# Reading a nanobody interface on acyl carrier protein, one round at a time

The target is acyl carrier protein from *Fructilactobacillus fructivorans*, possibly a single domain of it.

Target sequence: MDREIVFKKVAEITSNRFKVPVDKVTDDLNFTNDLGADFIDMAGFIVELEDEFGDVFTSENTENISDVSDLVDVIIRDTDPKSKKHISKK

Starting nanobody, numbered sequentially from its first residue: QVQLVESGGGLVQAGDSLRVSCAGSGFIFSDWTLGWFRQAPGKEREFVASIDPGGNIKYADSVRGRFTISRDNAESMMYLQMNSLKPEDTAVYYCAAQNVVTDSLGRAPISFYWGQGTQVTVSS

Folding the sequences together gives this model.
Amino acid sequence: MDREIVFKKVAEITSNRFKVPVDKVTDDLNFTNDLGADFIDMAGFIVELEDEFGDVFTSENTENISDVSDLVDVIIRDTDPKSKKHISKK
Amino acid sequence: QVQLVESGGGLVQAGDSLRVSCAGSGFIFSDWTLGWFRQAPGKEREFVASIDPGGNIKYADSVRGRFTISRDNAESMMYLQMNSLKPEDTAVYYCAAQNVVTDSLGRAPISFYWGQGTQVTVSS
């Protein structure tokens, strides 16, 4: 799946869920620090992400996902077999 | 790898008490916010209770006064004591965990995980 397409969809979900302008959803956006998302907010967001993209949060991608860029990268890895080889962070 | 395993679910009668447990592994248990959610058939998963690393506790209004969340960091266990159970408490109960330790820029991650769930059925 193309990164721009995934980013756009993540940005739409983020904008809708947290009620922020979509142009404020940048690669560097941190959901807790920038949007004030709490535990409950994150639970709802994760459910919506899994409804859209499938079960993307596995033990193998449990690395710290801090911002939108990290999230998009995890989704691309899970939905693109060719890119799974590049997800091993060091 | 992060694992959350619920246990203690079962079939009980209205007015009974039941305690469900969550065992966590693969993460620094004391650093994470923990909680319980539940999902009845055909409904959205809903928040029940949470407890953060500082010991701050939140409850859904529907369970306040009846349910008690606790954590045992030494044993990597979280508990939900459910008293005065009602048929509307029937659901699959999920434990959840979120990494709240900030990175070098002071940003909290969005790492959020669910267990497999344990069924609680309350008959009238």

Structures and binding effects alike are computed here; none of them has been measured.

## F112 and the helix surface around F39

Round 1 makes a single swap, F112Y. The binder's F112 sits near the end of CDR3, where its ring lies against the target's F39, A43 and I46, a greasy patch on the helices. The swap is predicted to be damaging, so the starting design remains the parent sequence. The model gives no dependable placement for Y112, so its contacts can't be read. Tyrosine keeps the ring but adds a polar hydroxyl, which may be costly among greasy neighbours unless it finds a hydrogen-bonding partner.

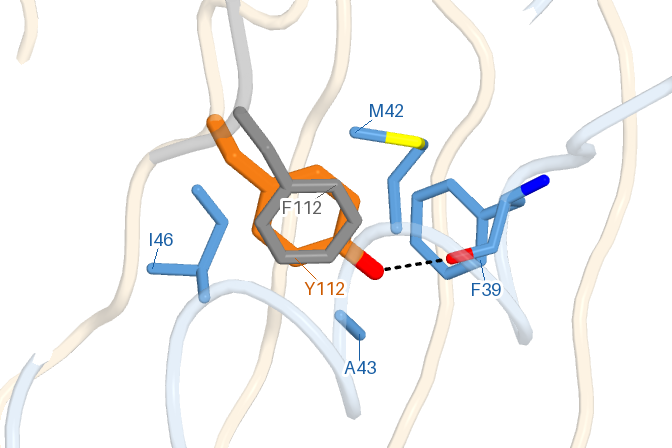
Close-up of F112Y beside the target's F39, M42, A43 and I46, with the old side chain in gray, the new one in orange and the target's residues in blue. In every panel, a dashed line is a polar contact in that particular model; the discussion ignores those that don't recur across predictions.

Round 2 tries S50I/R107E/F112W on the same parent sequence. In CDR2, the binder's S50 touches the target's F39. In CDR3, R107 lies against N33 and forms a salt bridge with D67, while F112 holds the greasy patch just described. Together the swaps are predicted to be strongly damaging, and none is kept. Again the new contacts are unresolved, and the round can't say which swap matters most. One likely contributor is R107E, which puts a negative charge where a positive one had faced the target's acidic D67.

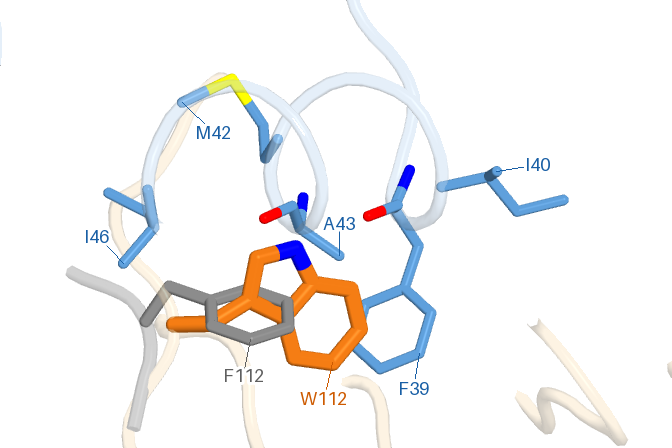
Close-up of F112W, laid onto the earlier design's pose, with the target's F39, I40, M42, A43 and I46.

## I110 and the edge of CDR1

Round 3 is I110G. The binder's I110, in the second half of CDR3, rests against the target's F31, M42 and I65, and its backbone shares a hydrogen bond with the backbone of I65. Removing the side chain is predicted to be damaging, and the parent sequence stands. No reliable contacts emerge for G110. The simplest inference is that glycine has nothing to offer the greasy residues that isoleucine was covering.

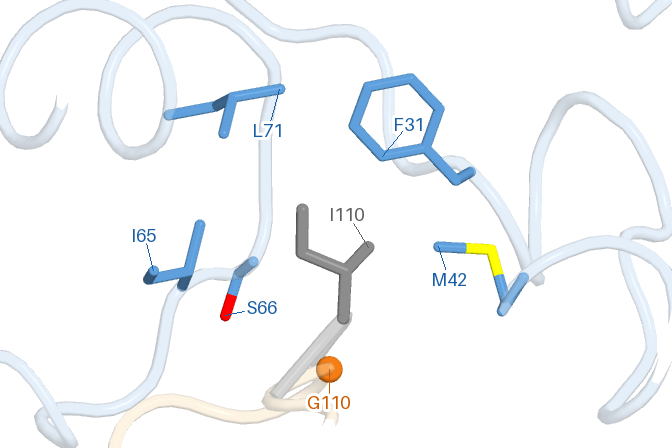
Close-up of I110G, laid onto the earlier design's pose, with the target's F31, M42, I65, S66 and L71.

Round 4 returns to I110 with L34D/N99I/I110D. Besides I110, whose contacts are unchanged in the parent sequence, L34 in CDR1 makes only a slight contact with the target's F39, and N99 in CDR3 has no steady contact at all. The prediction for the trio is damaging, and it is set aside. The modelled positions of all three new residues are too uncertain to interpret. Two of the swaps replace a greasy side chain with a negative charge, a plausible source of trouble, though the round doesn't separate them.

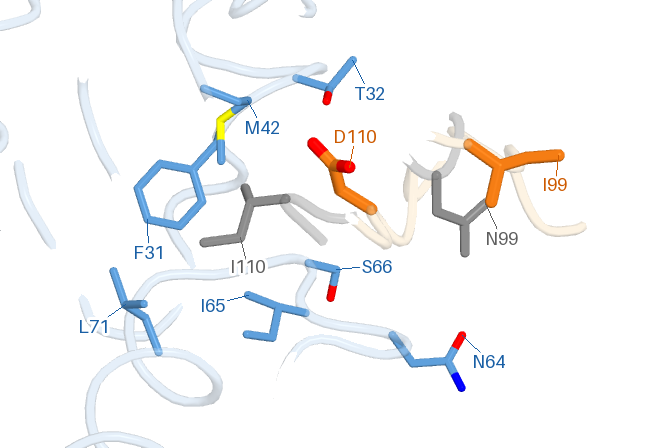
Close-up of I110D and N99I with the target's F31, T32, M42, N64, I65, S66 and L71.

Round 5 moves to the end of CDR1 with G35P. The binder's G35 only grazes the target's F39. Even so, the swap is predicted to be damaging, and the parent sequence is unchanged. P35 has no trustworthy modelled contacts. Since little was touching the target here, the cause may lie within the nanobody: proline is bulkier and more rigid than glycine, and may disturb the loop around it.

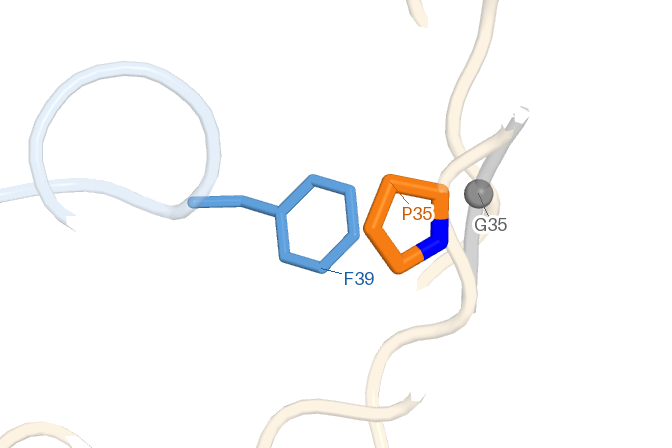
Close-up of G35P, laid onto the earlier design's pose, with the target's F39.

## CDR2 and the second half of CDR3

Round 6 combines S50F/F112Y/Y113L. S50 touches the target's F39, F112 covers F39, A43 and I46, and Y113, the next residue along CDR3, lightly meets T58 and T62. As a set, the swaps are predicted to be tolerated, with no real change, and they are not carried forward. This time the contacts are readable. F50 reaches both F39 and I40, and L113 rests against S59. Y112 covers F39, M42, A43 and I46, its side chain hydrogen-bonds to the backbone of F39, and its own backbone bonds to T62. Elsewhere, the backbones of R107 and A108 gain hydrogen bonds to the N30–N33 stretch, while I110 loses its contact with I65. A partner for the tyrosine's hydroxyl may help explain why F112Y fares better here than alone, but the companion swaps could equally be responsible.

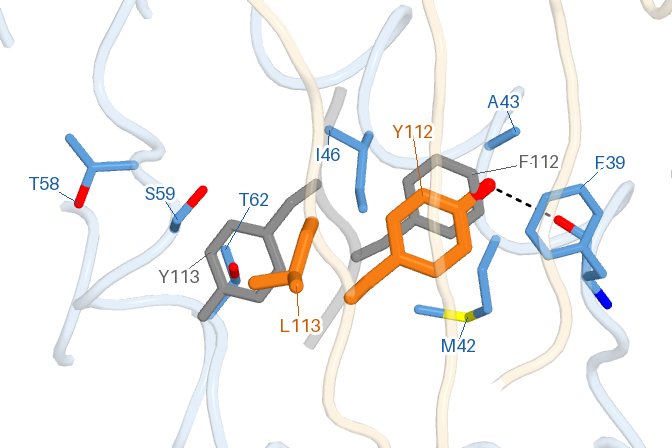
Close-up of F112Y and Y113L with the target's F39, M42, A43, I46, T58, S59 and T62.

Round 7 is P109I. P109 lies in CDR3 between A108 and I110, and makes only faint contact with the target's N64, I65 and S66. The swap is predicted to be strongly advantageous, and I109 enters the parent sequence. The new side chain settles against N64. Its neighbours shift too: the backbone of I110 now pairs with that of N64, and F112's backbone hydrogen-bonds to T62, although I110's side chain gives up I65. Losing proline's rigid ring may let this part of the loop lie more closely along the target.

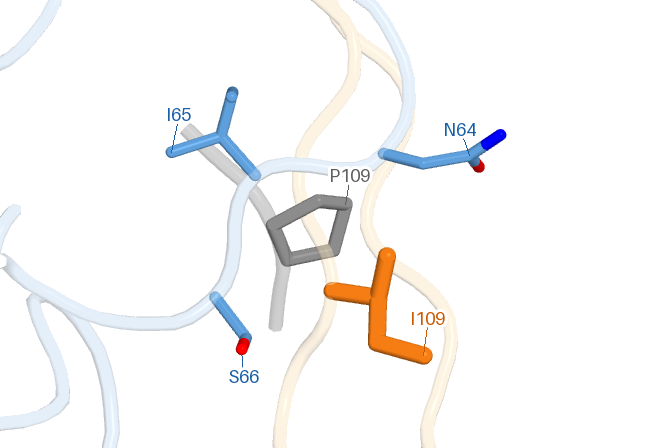
Close-up of P109I with the target's N64, I65 and S66.

Round 8 tests A108N on this new parent sequence. A108 touches the target's T32, and its backbone hydrogen-bonds to N30 and N33. The swap is predicted to be tolerated, no better and no worse, so A108 stays. N108 keeps those backbone bonds, adds a side-chain hydrogen bond to T32 and also touches N33, while I110 gains contact with T32. Extra contacts without a predicted benefit may reflect the cost of drawing a polar side chain away from water.

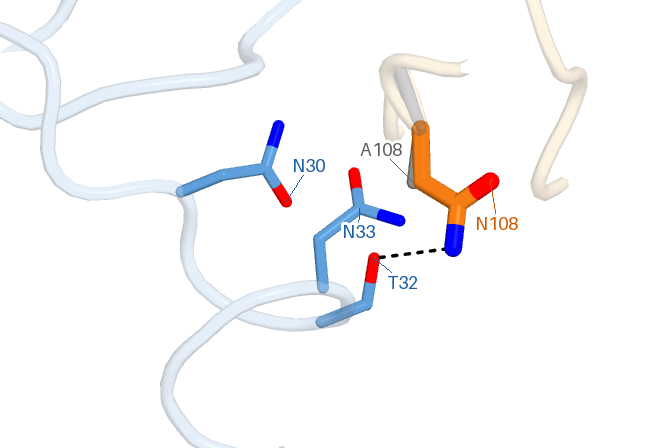
Close-up of A108N with the target's N30, T32 and N33.

## The two ends of CDR3

Round 9 is A96M. The binder's A96, at the start of CDR3, touches the target's F39. Here too the swap is predicted to be tolerated, with binding about level, and the parent sequence keeps alanine. M96 contacts F39 and A43, but F112 lets go of those same two residues and turns to F57 and T62. The larger methionine probably takes over space that the phenylalanine had been using, so one gain offsets one loss.

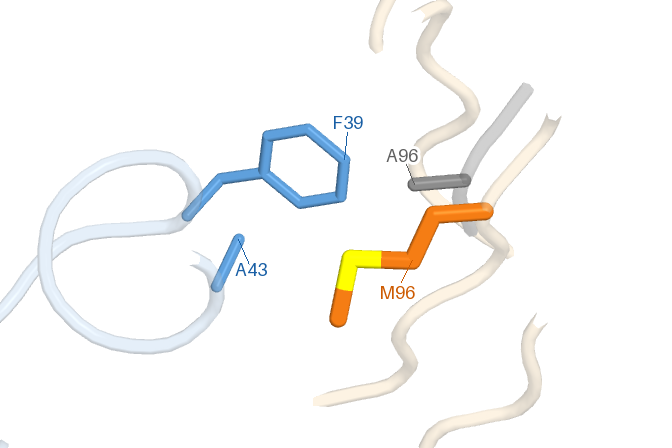
Close-up of A96M with the target's F39 and A43.

Round 10 changes F112 by itself, to glutamine: F112Q. In the current parent sequence, F112 covers the target's F39, A43 and I46 with its side chain and hydrogen-bonds to T62 through its backbone. The swap is predicted to be strongly damaging and is dropped. Q112 keeps the backbone bonds to T62 but loses every one of the side-chain contacts. That makes an instructive comparison: with the backbone link intact, the likely loss is the greasy, aromatic surface, which polar glutamine doesn't replace.

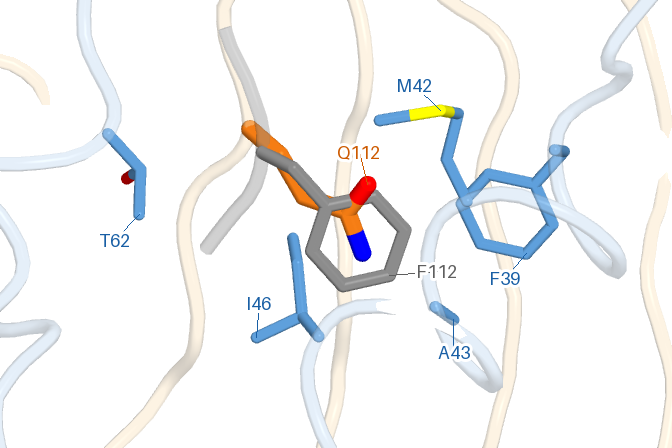
Close-up of F112Q with the target's F39, M42, A43, I46 and T62.

## CDR1 and the CDR3 stretch beside N64

Round 11 brings I28T/W32F/I109Y. The binder's I28 and W32, both in CDR1, have no steady contact with the target, while I109 lies against N64. The trio is predicted to be advantageous, and all three swaps join the parent sequence. Y109 now touches S66 as well as N64, and V2, in the framework, picks up S59. T28 and F32 still touch nothing on the target. Tyrosine's larger aromatic side chain may account for the wider contact, but the round can't exclude a contribution from the two CDR1 swaps.

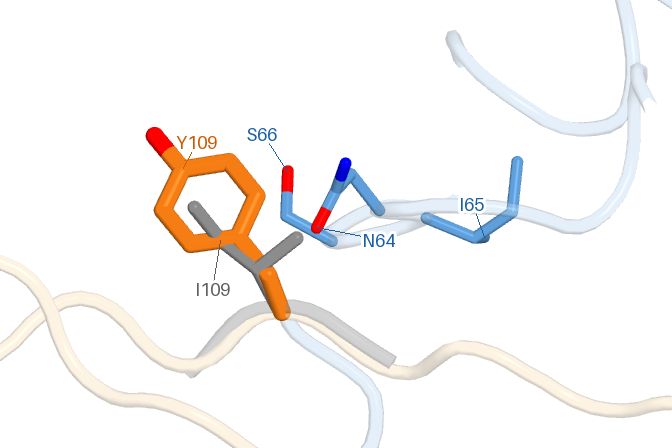
Close-up of I109Y with the target's N64, I65 and S66.

Round 12 applies T33K/G35L/G106F. T33 and G35 belong to CDR1; the first rests on the target's F39, and the second grazes it. G106, in CDR3, hydrogen-bonds to N33 through its backbone. The combination is predicted to be strongly damaging, and the parent sequence stays as it was. No new contacts can be read with confidence. All three swaps put a bigger side chain where a small one had been, so crowding is a reasonable suspicion, though blame can't be divided among them.

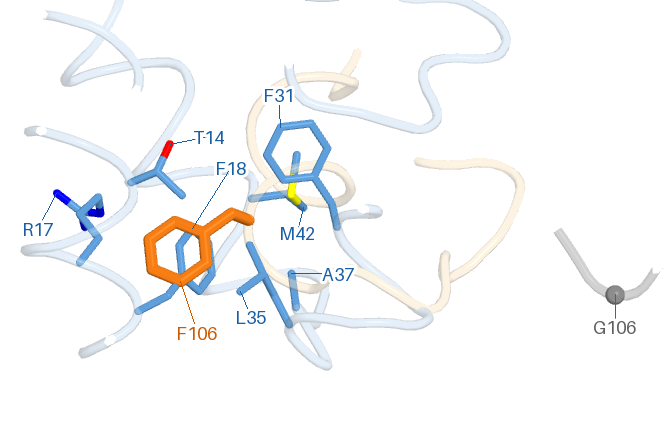
Close-up of G106F, laid onto the earlier design's pose, with the target's T14, R17, F18, F31, L35, A37 and M42.

## Charge beside F39

Round 13 is F112D. In the present parent sequence, F112 covers the target's F39, M42, A43 and I46, with its backbone bonded to T62. The swap is predicted to be strongly damaging, and F112 stays. D112 has no dependable modelled position. Aspartate is small and negatively charged, so it is probably a poor substitute for a large aromatic ring in such greasy surroundings.

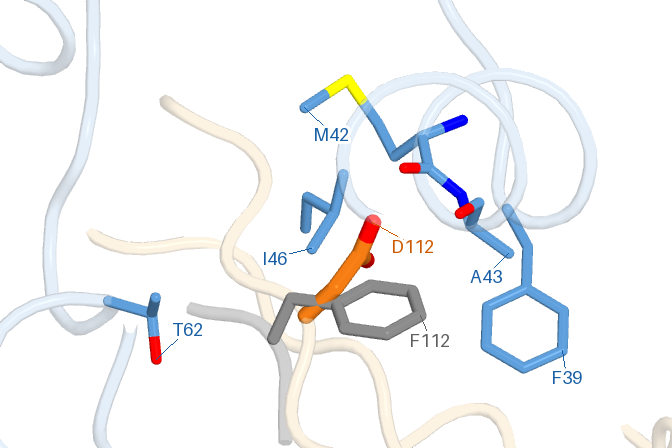
Close-up of F112D, laid onto the earlier design's pose, with the target's F39, M42, A43, I46 and T62.

Round 14 places the same residue at the other end of the loop, as A96D. A96 touches the target's F39. This swap is predicted to be damaging, and alanine is retained. D96 still touches F39, and the side chain of Q98 gains a hydrogen bond to that residue's backbone, yet F112 loses F39 and M42. A charge beside a greasy ring is a likely cost, and the weakened grip of F112 may add to it.

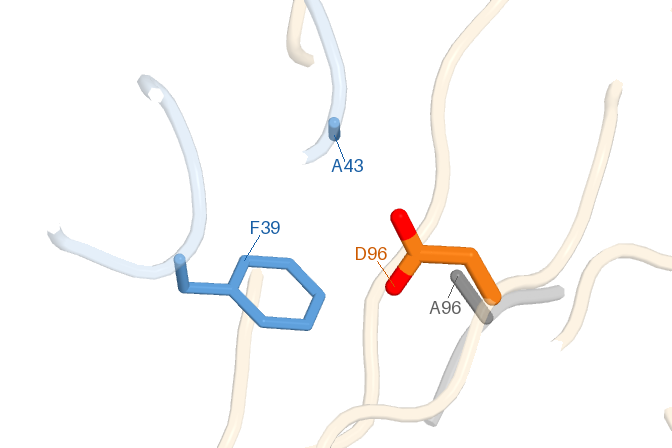
Close-up of A96D with the target's F39 and A43.

## CDR2, CDR3 and the loop from S59 to S66

Round 15 makes S50G/V100R/Y113L. S50 touches the target's F39, and V100, in CDR3, just reaches T32. Y113 now lies against S59 and E63 and hydrogen-bonds to E63. The set is predicted to be damaging and goes no further. G50 loses its contact, R100 rests more firmly against T32, and L113 keeps S59 but not E63. Leucine can't make the side-chain hydrogen bond that tyrosine can, which may contribute, but three swaps are mixed here.

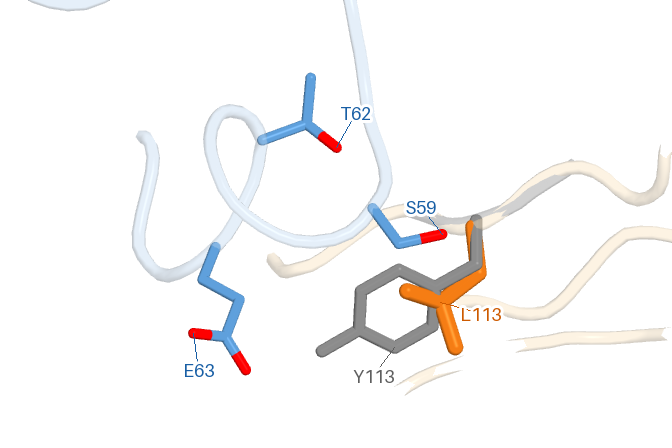
Close-up of Y113L with the target's S59, T62 and E63.

Round 16 tries V100Q/Y109Q/I110L. V100 has its slight contact with the target's T32, and Y109 lies against N64 and S66. I110 touches M42 and pairs through its backbone with N64 and I65. Predicted to be strongly damaging, the trio is discarded. Q100 hydrogen-bonds to T32, Q109 keeps N64 and hydrogen-bonds to S66, and L110 reproduces the contacts of I110. A108 even gains a backbone bond to S66, while V2 loses S59. These contacts don't explain so large a drop. The loss of tyrosine's aromatic ring is one candidate, no more.

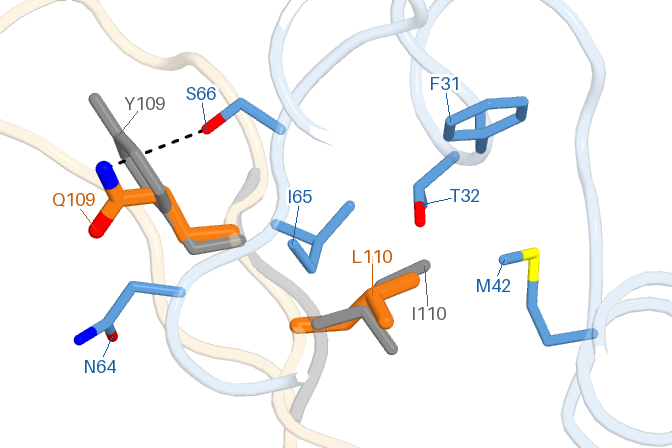
Close-up of I110L and Y109Q with the target's F31, T32, M42, N64, I65 and S66.

Round 17 is S50H. S50 has its usual contact with the target's F39. The swap is predicted to be tolerated, leaving binding about where it was, and serine remains. H50 touches I40 as well as F39, and S111 gains contact with E63. The larger ring reaches further, but any benefit appears to be balanced by a cost the contacts don't reveal.

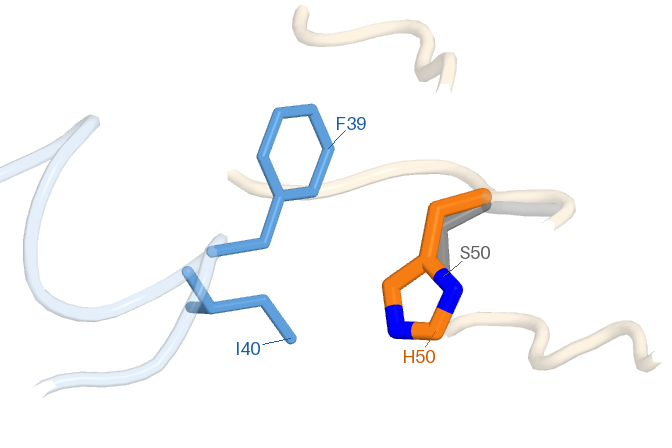
Close-up of S50H with the target's F39 and I40.

## The assembled interface

The best design overall is the parent sequence set in round 11. It differs from the start by I28T, W32F and P109Y, the last reached by way of isoleucine, and these changes together are predicted to be strongly advantageous.

Final sequence: QVQLVESGGGLVQAGDSLRVSCAGSGFTFSDFTLGWFRQAPGKEREFVASIDPGGNIKYADSVRGRFTISRDNAESMMYLQMNSLKPEDTAVYYCAAQNVVTDSLGRAYISFYWGQGTQVTVSS

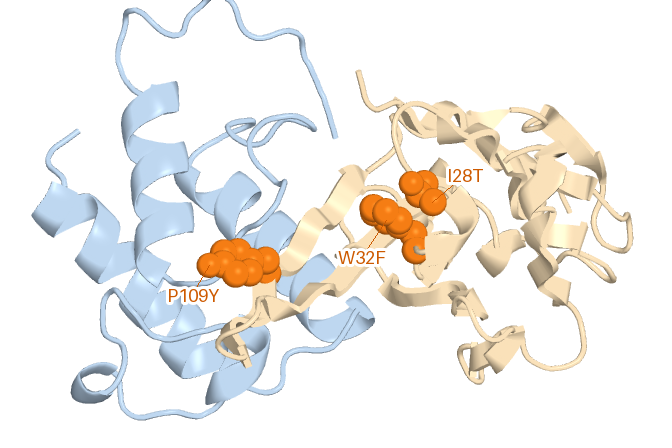
The whole final complex, with the target in pale blue, the binder in pale orange and the side chains that differ from the start as orange spheres.

## What this target wants from a binder

The predictions favor a large, greasy aromatic at binder position 112, facing the target's F39, M42, A43 and I46. Phenylalanine suits it best among the single swaps tried: glutamine and aspartate are strongly damaging, and tyrosine is damaging alone, though tolerated with two companions. Position 110 also favors a greasy side chain near M42. Glycine is damaging there, while aspartate and leucine were tried only in mixed sets.

Beside N64 and S66, position 109 is better without proline. Isoleucine brings a clear predicted gain by itself, and tyrosine arrives with a further one, shared with two CDR1 swaps. Near F39, position 96 accepts alanine or methionine but not aspartate, and position 50 accepts serine or histidine. Position 108 takes alanine or asparagine equally well.

Other preferences are more tentative. Arginine at 107 has a sensible partner in D67, and tyrosine at 113 has one in E63, but neither was tested in isolation. Glycine looks preferable at 35, where proline is damaging; bulk at 33 and 106 is suspect only as part of a group. Above all, the predictions advise against placing polar or negatively charged side chains against the greasy patch around F39, and against judging a swap by its number of contacts alone.